The starting design is a 123-residue nanobody (VHH) modelled against a Tox-PL-2 domain-containing protein from Chryseobacterium.

Target sequence: MPSSFKKIYQCKEFATELMTRMTGQGMKGEMVALKSDTGYIWSETLGRNISTNGDHVGVKVGNMIYDNMFPKGVPYNQWLYDLGVGFPKMQPPIVTPF

Starting design: EVQLVESGGGLVQPGGSLRLSCAASGFTFSSYRMSWVRQAPGKGLEWIGVIYRGGHTSYNPSLKSLVTISRDNSKNTLYLQMNSLRAEDTATYYCARNTYRVSFNALGQLGIWGQGTTVTVSS

All structures and outcomes here are computed rather than measured, and real binding may differ. Residues are numbered sequentially along each chain, not by an antibody scheme.

The binder sits against a helical stretch of the target and the loops nearby. Its R33 in CDR1 and R53 in CDR2 form salt bridges with target E44, while CDR3 gathers around target Y81 in the helix and reaches on to V85, G86 and P93. CDR2 also covers target W42 and F87, and the binder's framework residues W47 and P61 rest against the target loop from F87 to K89. Each trial mutates the best design so far, called the template.

## Trial 1: R33G

For R33G, the prediction is that binding is sharply down. In the template, this CDR1 arginine pairs with target E44, donates a hydrogen bond to the backbone of target Y81 and lies against that tyrosine. Glycine has no side chain for any of these jobs, which probably explains why the variant cannot be placed reliably on the target.

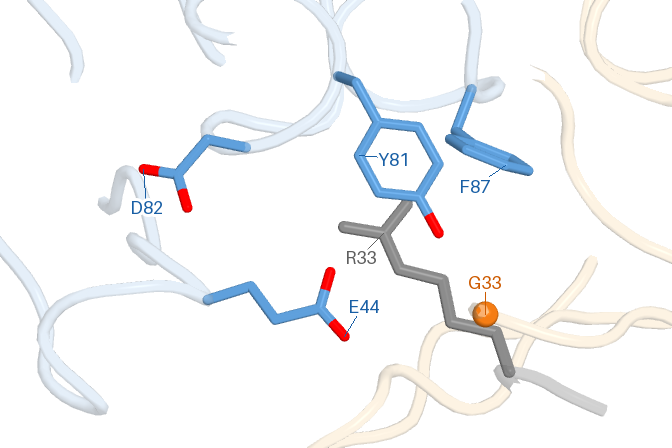
R33G near target E44, Y81, D82 and F87, with the old side chain in gray, the new residue in orange and the target's residues in blue. Here and below, any dashes link polar atoms that lie close in one sampled model; the text follows the consensus of the predictions, so the two can differ.

## Trial 2: T99K

The thing to know about T99K is that it is expected to weaken the interaction. T99 in CDR3 hydrogen-bonds to target Y81 through its backbone. Lysine could in principle keep that bond, yet the variant's placement is uncertain. The long, charged side chain may disturb the shape of the loop.

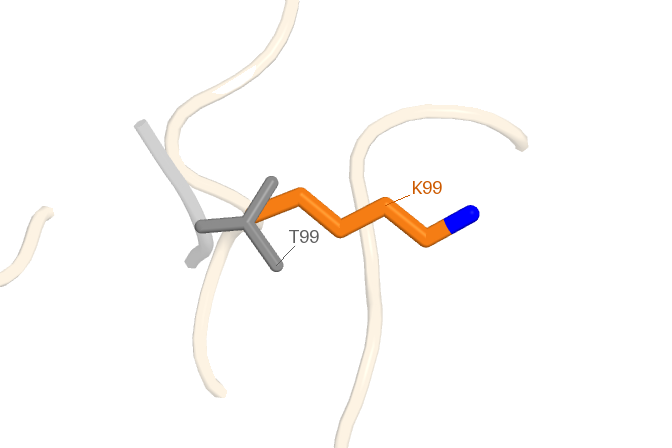
T99K, with no target residue close enough to be drawn.

## Trial 3: R53F/N105G

Consider R53F/N105G. Relative to the template, predicted affinity is greatly lowered. R53 in CDR2 holds target E44 by a salt bridge and a backbone hydrogen bond, whereas N105 in CDR3 only grazes target G86. No dependable complex emerges for the variant. Lost charge and a more flexible CDR3 are both plausible causes, and this trial cannot separate them.

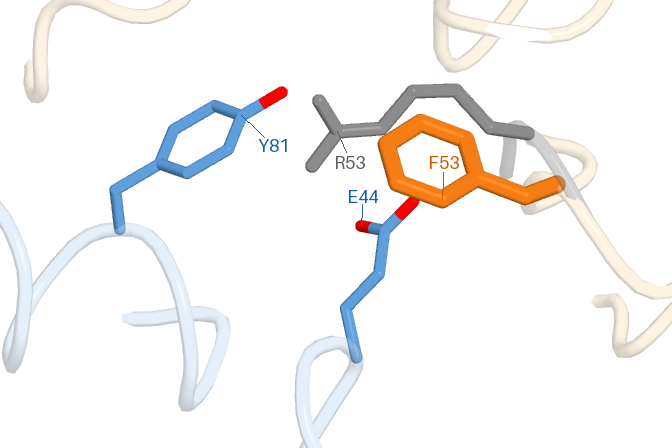
R53F beside target E44 and Y81.

## Trial 4: Y52H

With Y52H in place, the binder is predicted to underperform the template. Y52 in CDR2 lies against target W42, E44 and F87, and with histidine there the binding arrangement becomes unclear. A small polar ring may be a poor partner for the two aromatic side chains.

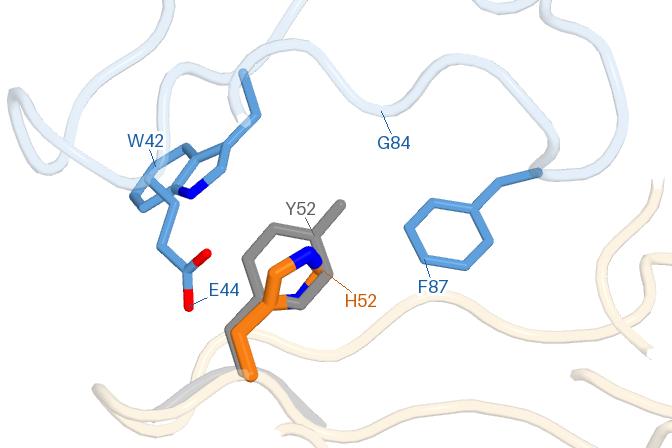
Y52H among target W42, E44, G84 and F87.

## Trial 5: V50I

In the calculations, V50I is predicted to weaken binding greatly. V50 in CDR2 touches target F87. Isoleucine is also hydrophobic and only one carbon larger, yet the variant finds no convincing position on the target. The space beside F87 may be too tight for the extra bulk.

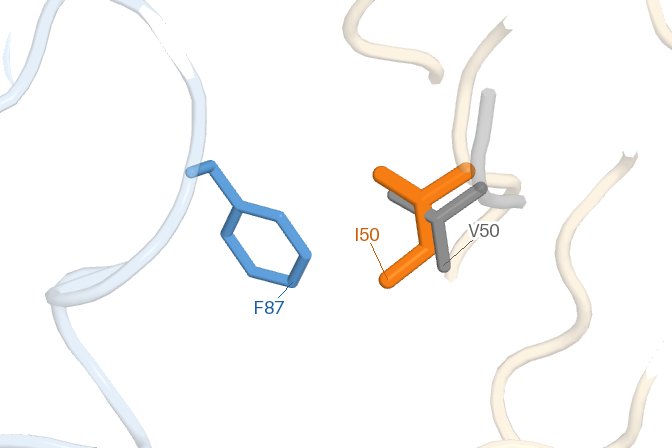
V50I next to target F87.

## Trial 6: Y100P

The modelled interaction of the Y100P variant loses strength against the template. Y100 in CDR3 leans on target Y81, while the variant's position is too uncertain to assign contacts. Proline both removes the aromatic ring and restricts the backbone, and either change could be responsible.

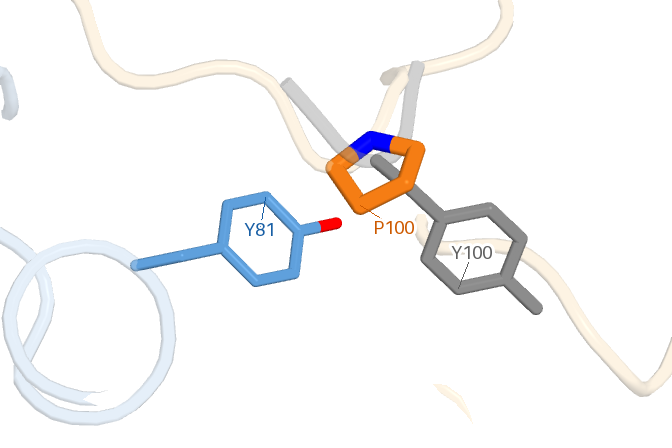
Y100P beside target Y81.

## Trial 7: R53N

For R53N, predicted binding is down. Asparagine is short and neutral, so it cannot reproduce the salt bridge from this CDR2 position to target E44, and the complex is no longer well defined. Because R53 alone changes here, the result suggests that its charge or reach helps to seat the binder.

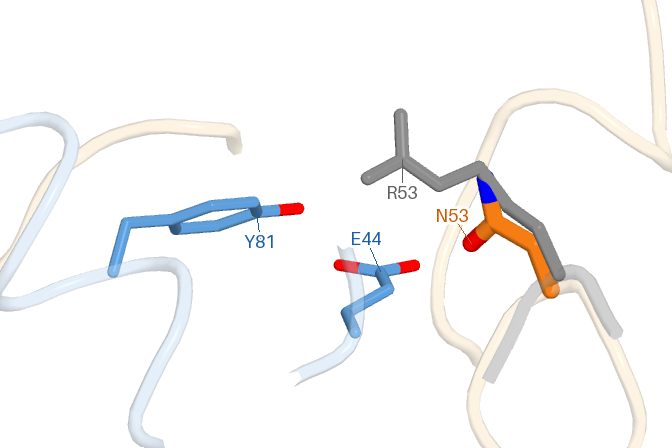
R53N near target E44 and Y81.

## Trial 8: Y52L

The main point about Y52L is that it is predicted to strengthen the interaction greatly. Leucine keeps the tyrosine's contacts with target E44 and F87 but gives up W42. The packing around F87 also shifts, as binder S58 comes into contact and binder A106 drops away. A compact nonpolar side chain may let CDR2 settle more comfortably against this ring. Y52L is carried forward in the new template.

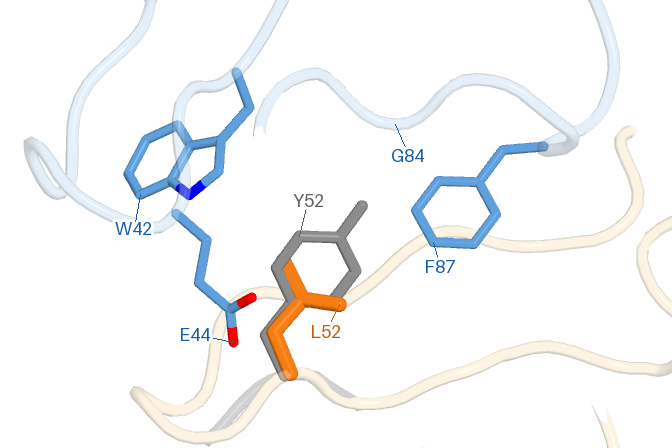
Y52L among target W42, E44, G84 and F87.

## Trial 9: Y100A/S103Y

Consider Y100A/S103Y, two mutations in CDR3. Computed affinity is lower than the template's. Alanine hardly reaches target Y81, on which Y100 rests, and binder V102 loses its contact with target N77. Position 103 only skims target V85 and G86 as either serine or tyrosine. Lost packing at Y81 seems the likelier cause, although neither mutation is tested alone.

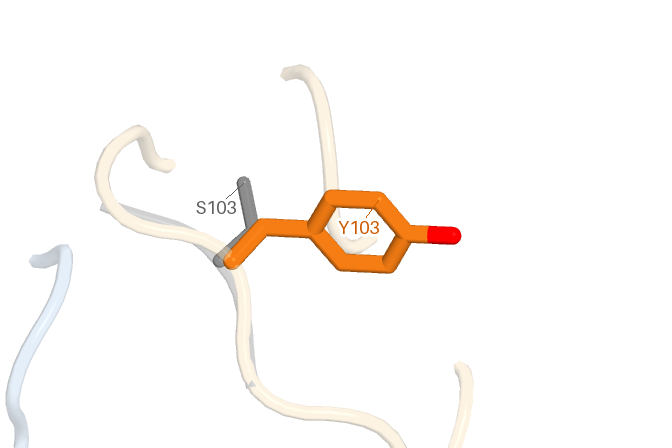
S103Y, with no target residue near enough to be shown.

## Trial 10: L52I

With L52I in place, the binder is expected to fall far short of the template. L52 fits against target E44 and F87, but its isomer yields no trustworthy complex. Since the two match in size and are similarly hydrophobic, shape is the probable issue: isoleucine branches next to the backbone, where it may crowd CDR2.

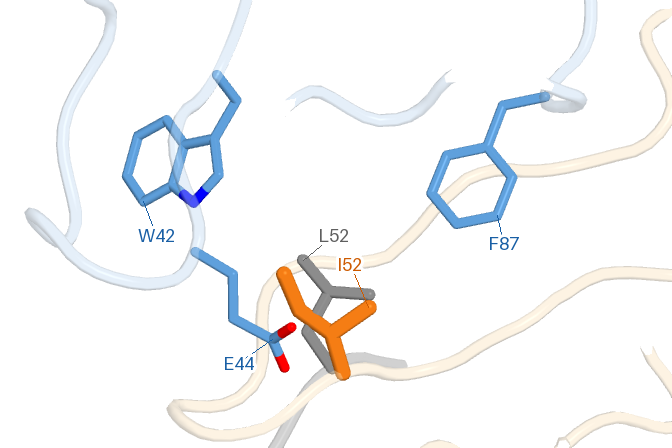
L52I near target W42, E44 and F87.

## Trial 11: R33H

The calculations predict that R33H weakens binding greatly. Histidine is shorter than arginine and mostly uncharged at neutral pH, so it is unlikely to span target E44 and Y81 in the same way. As with glycine at this CDR1 position, the binder's placement becomes doubtful.

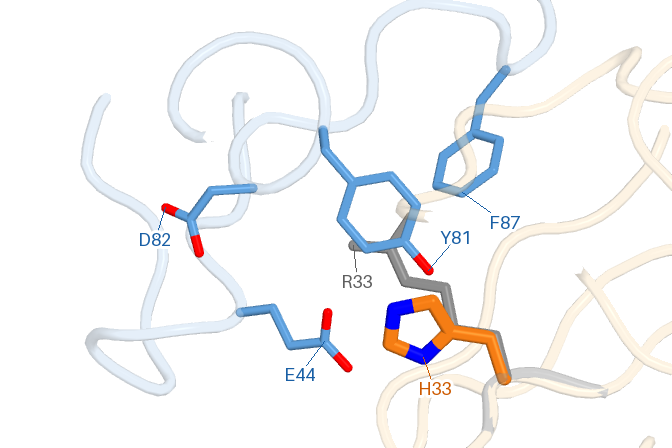
R33H, laid onto the earlier design's pose, with target E44, Y81, D82 and F87.

## Trial 12: F104K

The interaction made by the F104K variant keeps roughly the predicted strength of the template. F104 in CDR3 lies on target V85 and P93, whereas lysine merely brushes G86. That this packing can be lost at so little cost suggests that it contributes little. The template keeps F104.

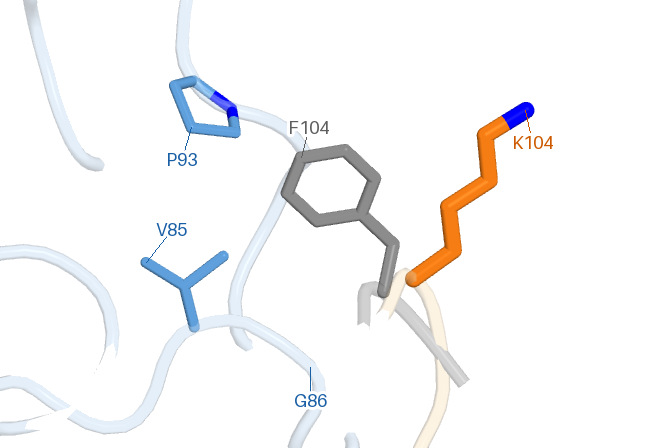
F104K near target V85, G86 and P93.

## Trial 13: R101K/F104Y

For R101K/F104Y, predicted binding is up. Both CDR3 mutations are conservative. Position 101 stays positive and at the edge of contact with target Y81, and Y104 rests on target V85 and P93 as phenylalanine does. The contacts do not explain the gain, and neither mutation can be credited alone. Both enter the template.

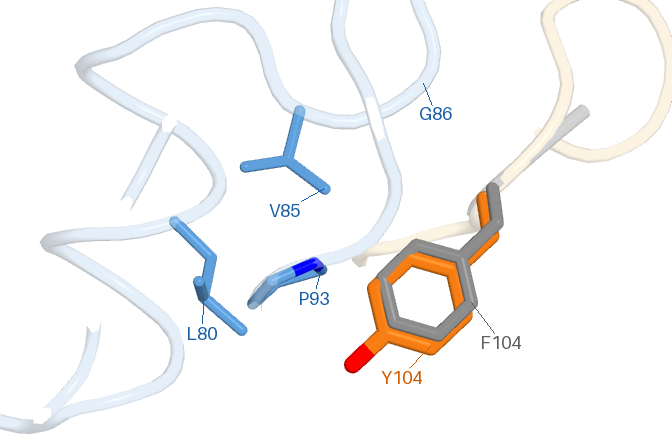
F104Y with target L80, V85, G86 and P93.

## Trial 14: S58Y

What matters about S58Y is that it strengthens the modelled interaction. Both residues touch target F87 from CDR2, but tyrosine offers a broad aromatic surface that probably suits the phenyl ring better. Elsewhere, binder R33 gains a further hydrogen bond to target Y81. Binder T99 and A106 lose their backbone hydrogen bonds to target Y81 and G86, respectively, and binder V102 leaves target N77, so the effect may not be purely local. S58Y joins the template.

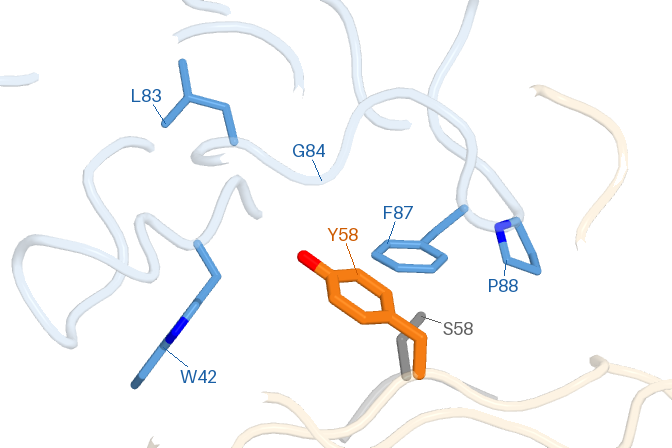
S58Y among target W42, L83, G84, F87 and P88.

## Trial 15: H56I

Consider H56I. Relative to the template, expected affinity is much lower. This CDR2 position contacts target W42 before and after the mutation. The changes appear around target F87, which gains binder R33 as a neighbour but loses binder W47 and Q109. The branched side chain may shift how the binder sits, although the contacts do not clearly account for so large a loss.

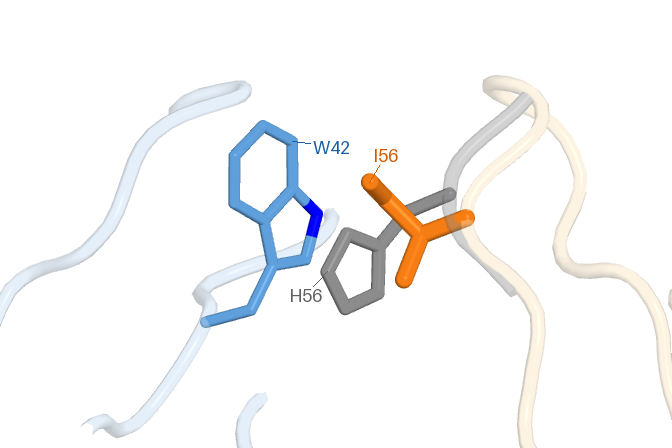
H56I beside target W42.

## Trial 16: R53F/Y104P

With R53F/Y104P in place, the binder is predicted to bind less well than the template. F53 keeps the backbone hydrogen bond and packing with target E44 but cannot form the salt bridge. P104 leaves target V85 and P93 and only grazes G86, and binder L52 loses touch with target F87. A cost from the missing charge would agree with R53N, but the proline may contribute too.

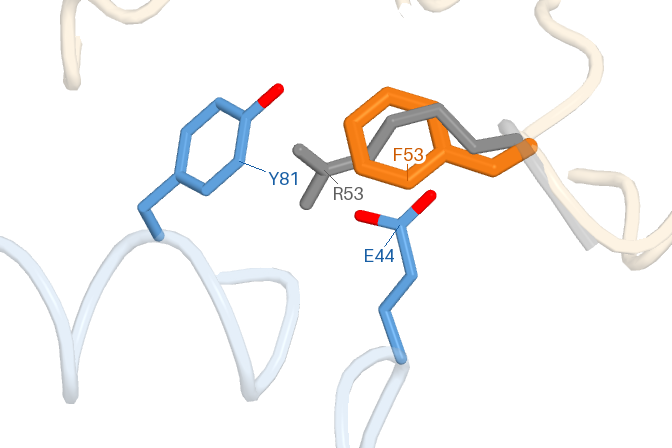
R53F with target E44 and Y81.

## Trial 17: Y104V

In the calculations, Y104V leaves binding about unchanged. Valine gives up the tyrosine's contacts with target V85 and P93 and scarcely reaches G86. Meanwhile, binder A106 regains its backbone hydrogen bond with target G86 and its contact with F87, which may offset the loss. The template retains Y104.

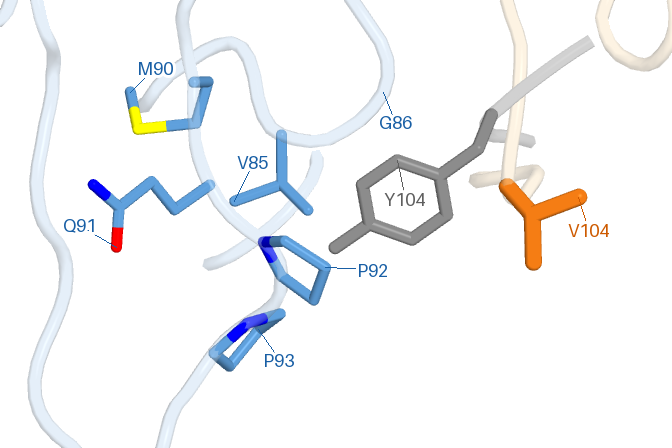
Y104V near target V85, G86 and M90 through P93.

## Trial 18: Y100W

The Y100W variant holds approximately the template's computed binding strength. Tryptophan lies against target Y81 as tyrosine does, which suggests that either aromatic side chain serves at this CDR3 position and that the larger one adds little. The mutation is not kept.

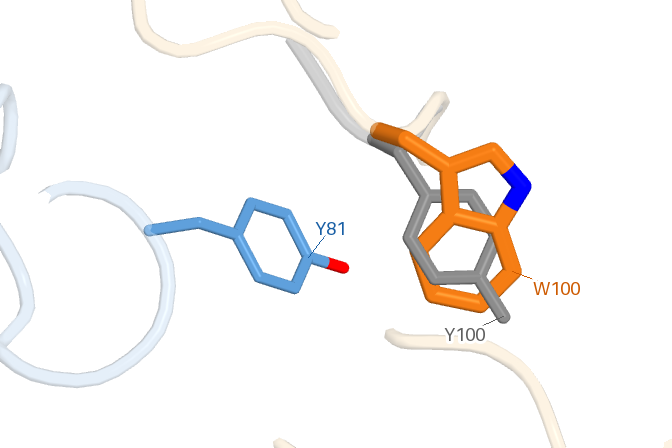
Y100W next to target Y81.

## Trial 19: V102L

For V102L, predicted binding is essentially flat. Leucine at this CDR3 position keeps the contacts with target L80 and Y81 and exchanges V85 for N77. Binder T99 recovers its backbone hydrogen bond to target Y81, while binder R33 loses its additional hydrogen bond to that residue. These trades appear to balance, and the template is unchanged.

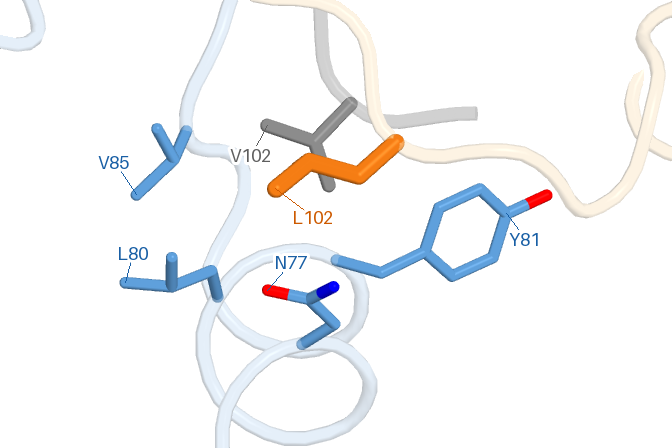
V102L among target N77, L80, Y81 and V85.

## The resulting design

The best design overall is Y52L/S58Y/R101K/F104Y, which is predicted to bind far better than the start and has a confidently modelled interface.

Final sequence: EVQLVESGGGLVQPGGSLRLSCAASGFTFSSYRMSWVRQAPGKGLEWIGVILRGGHTYYNPSLKSLVTISRDNSKNTLYLQMNSLRAEDTATYYCARNTYKVSYNALGQLGIWGQGTTVTVSS

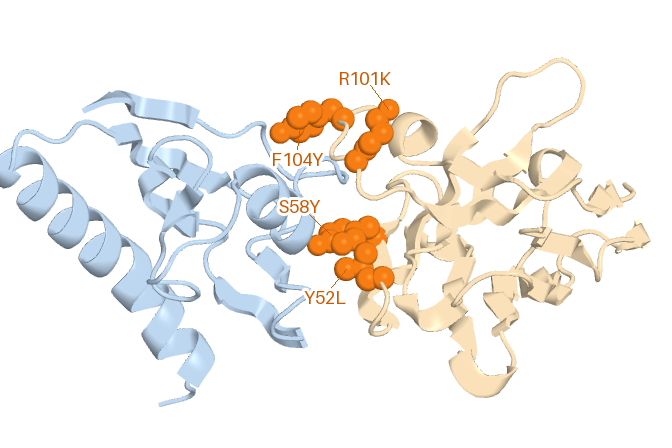
The whole final complex, with the target in pale blue, the binder in pale orange and the side chains that differ from the start as orange spheres.

The predictions favor a binder that meets target E44 with positive charge and packs closely around target Y81 and F87. Arginine is preferred at binder positions 33 and 53, especially at 33, where one side chain engages both E44 and Y81. Around target F87, the favored CDR2 residues are a small valine at 50, leucine at 52 and an aromatic tyrosine at 58, with the framework's W47, never mutated here, alongside. Histidine at 56 is preferred to isoleucine against target W42.

In CDR3, the predictions favor an aromatic residue at 100 against target Y81 and accept valine or leucine at 102 along the target helix. Position 104 tolerates quite different side chains, and the gain with tyrosine is seen only together with K101. The changes to avoid are replacing either arginine that pairs with target E44, placing lysine at 99 or proline at 100, and introducing isoleucine at 50, 52 or 56, where the modelled fit seems to depend on shape as well as hydrophobicity.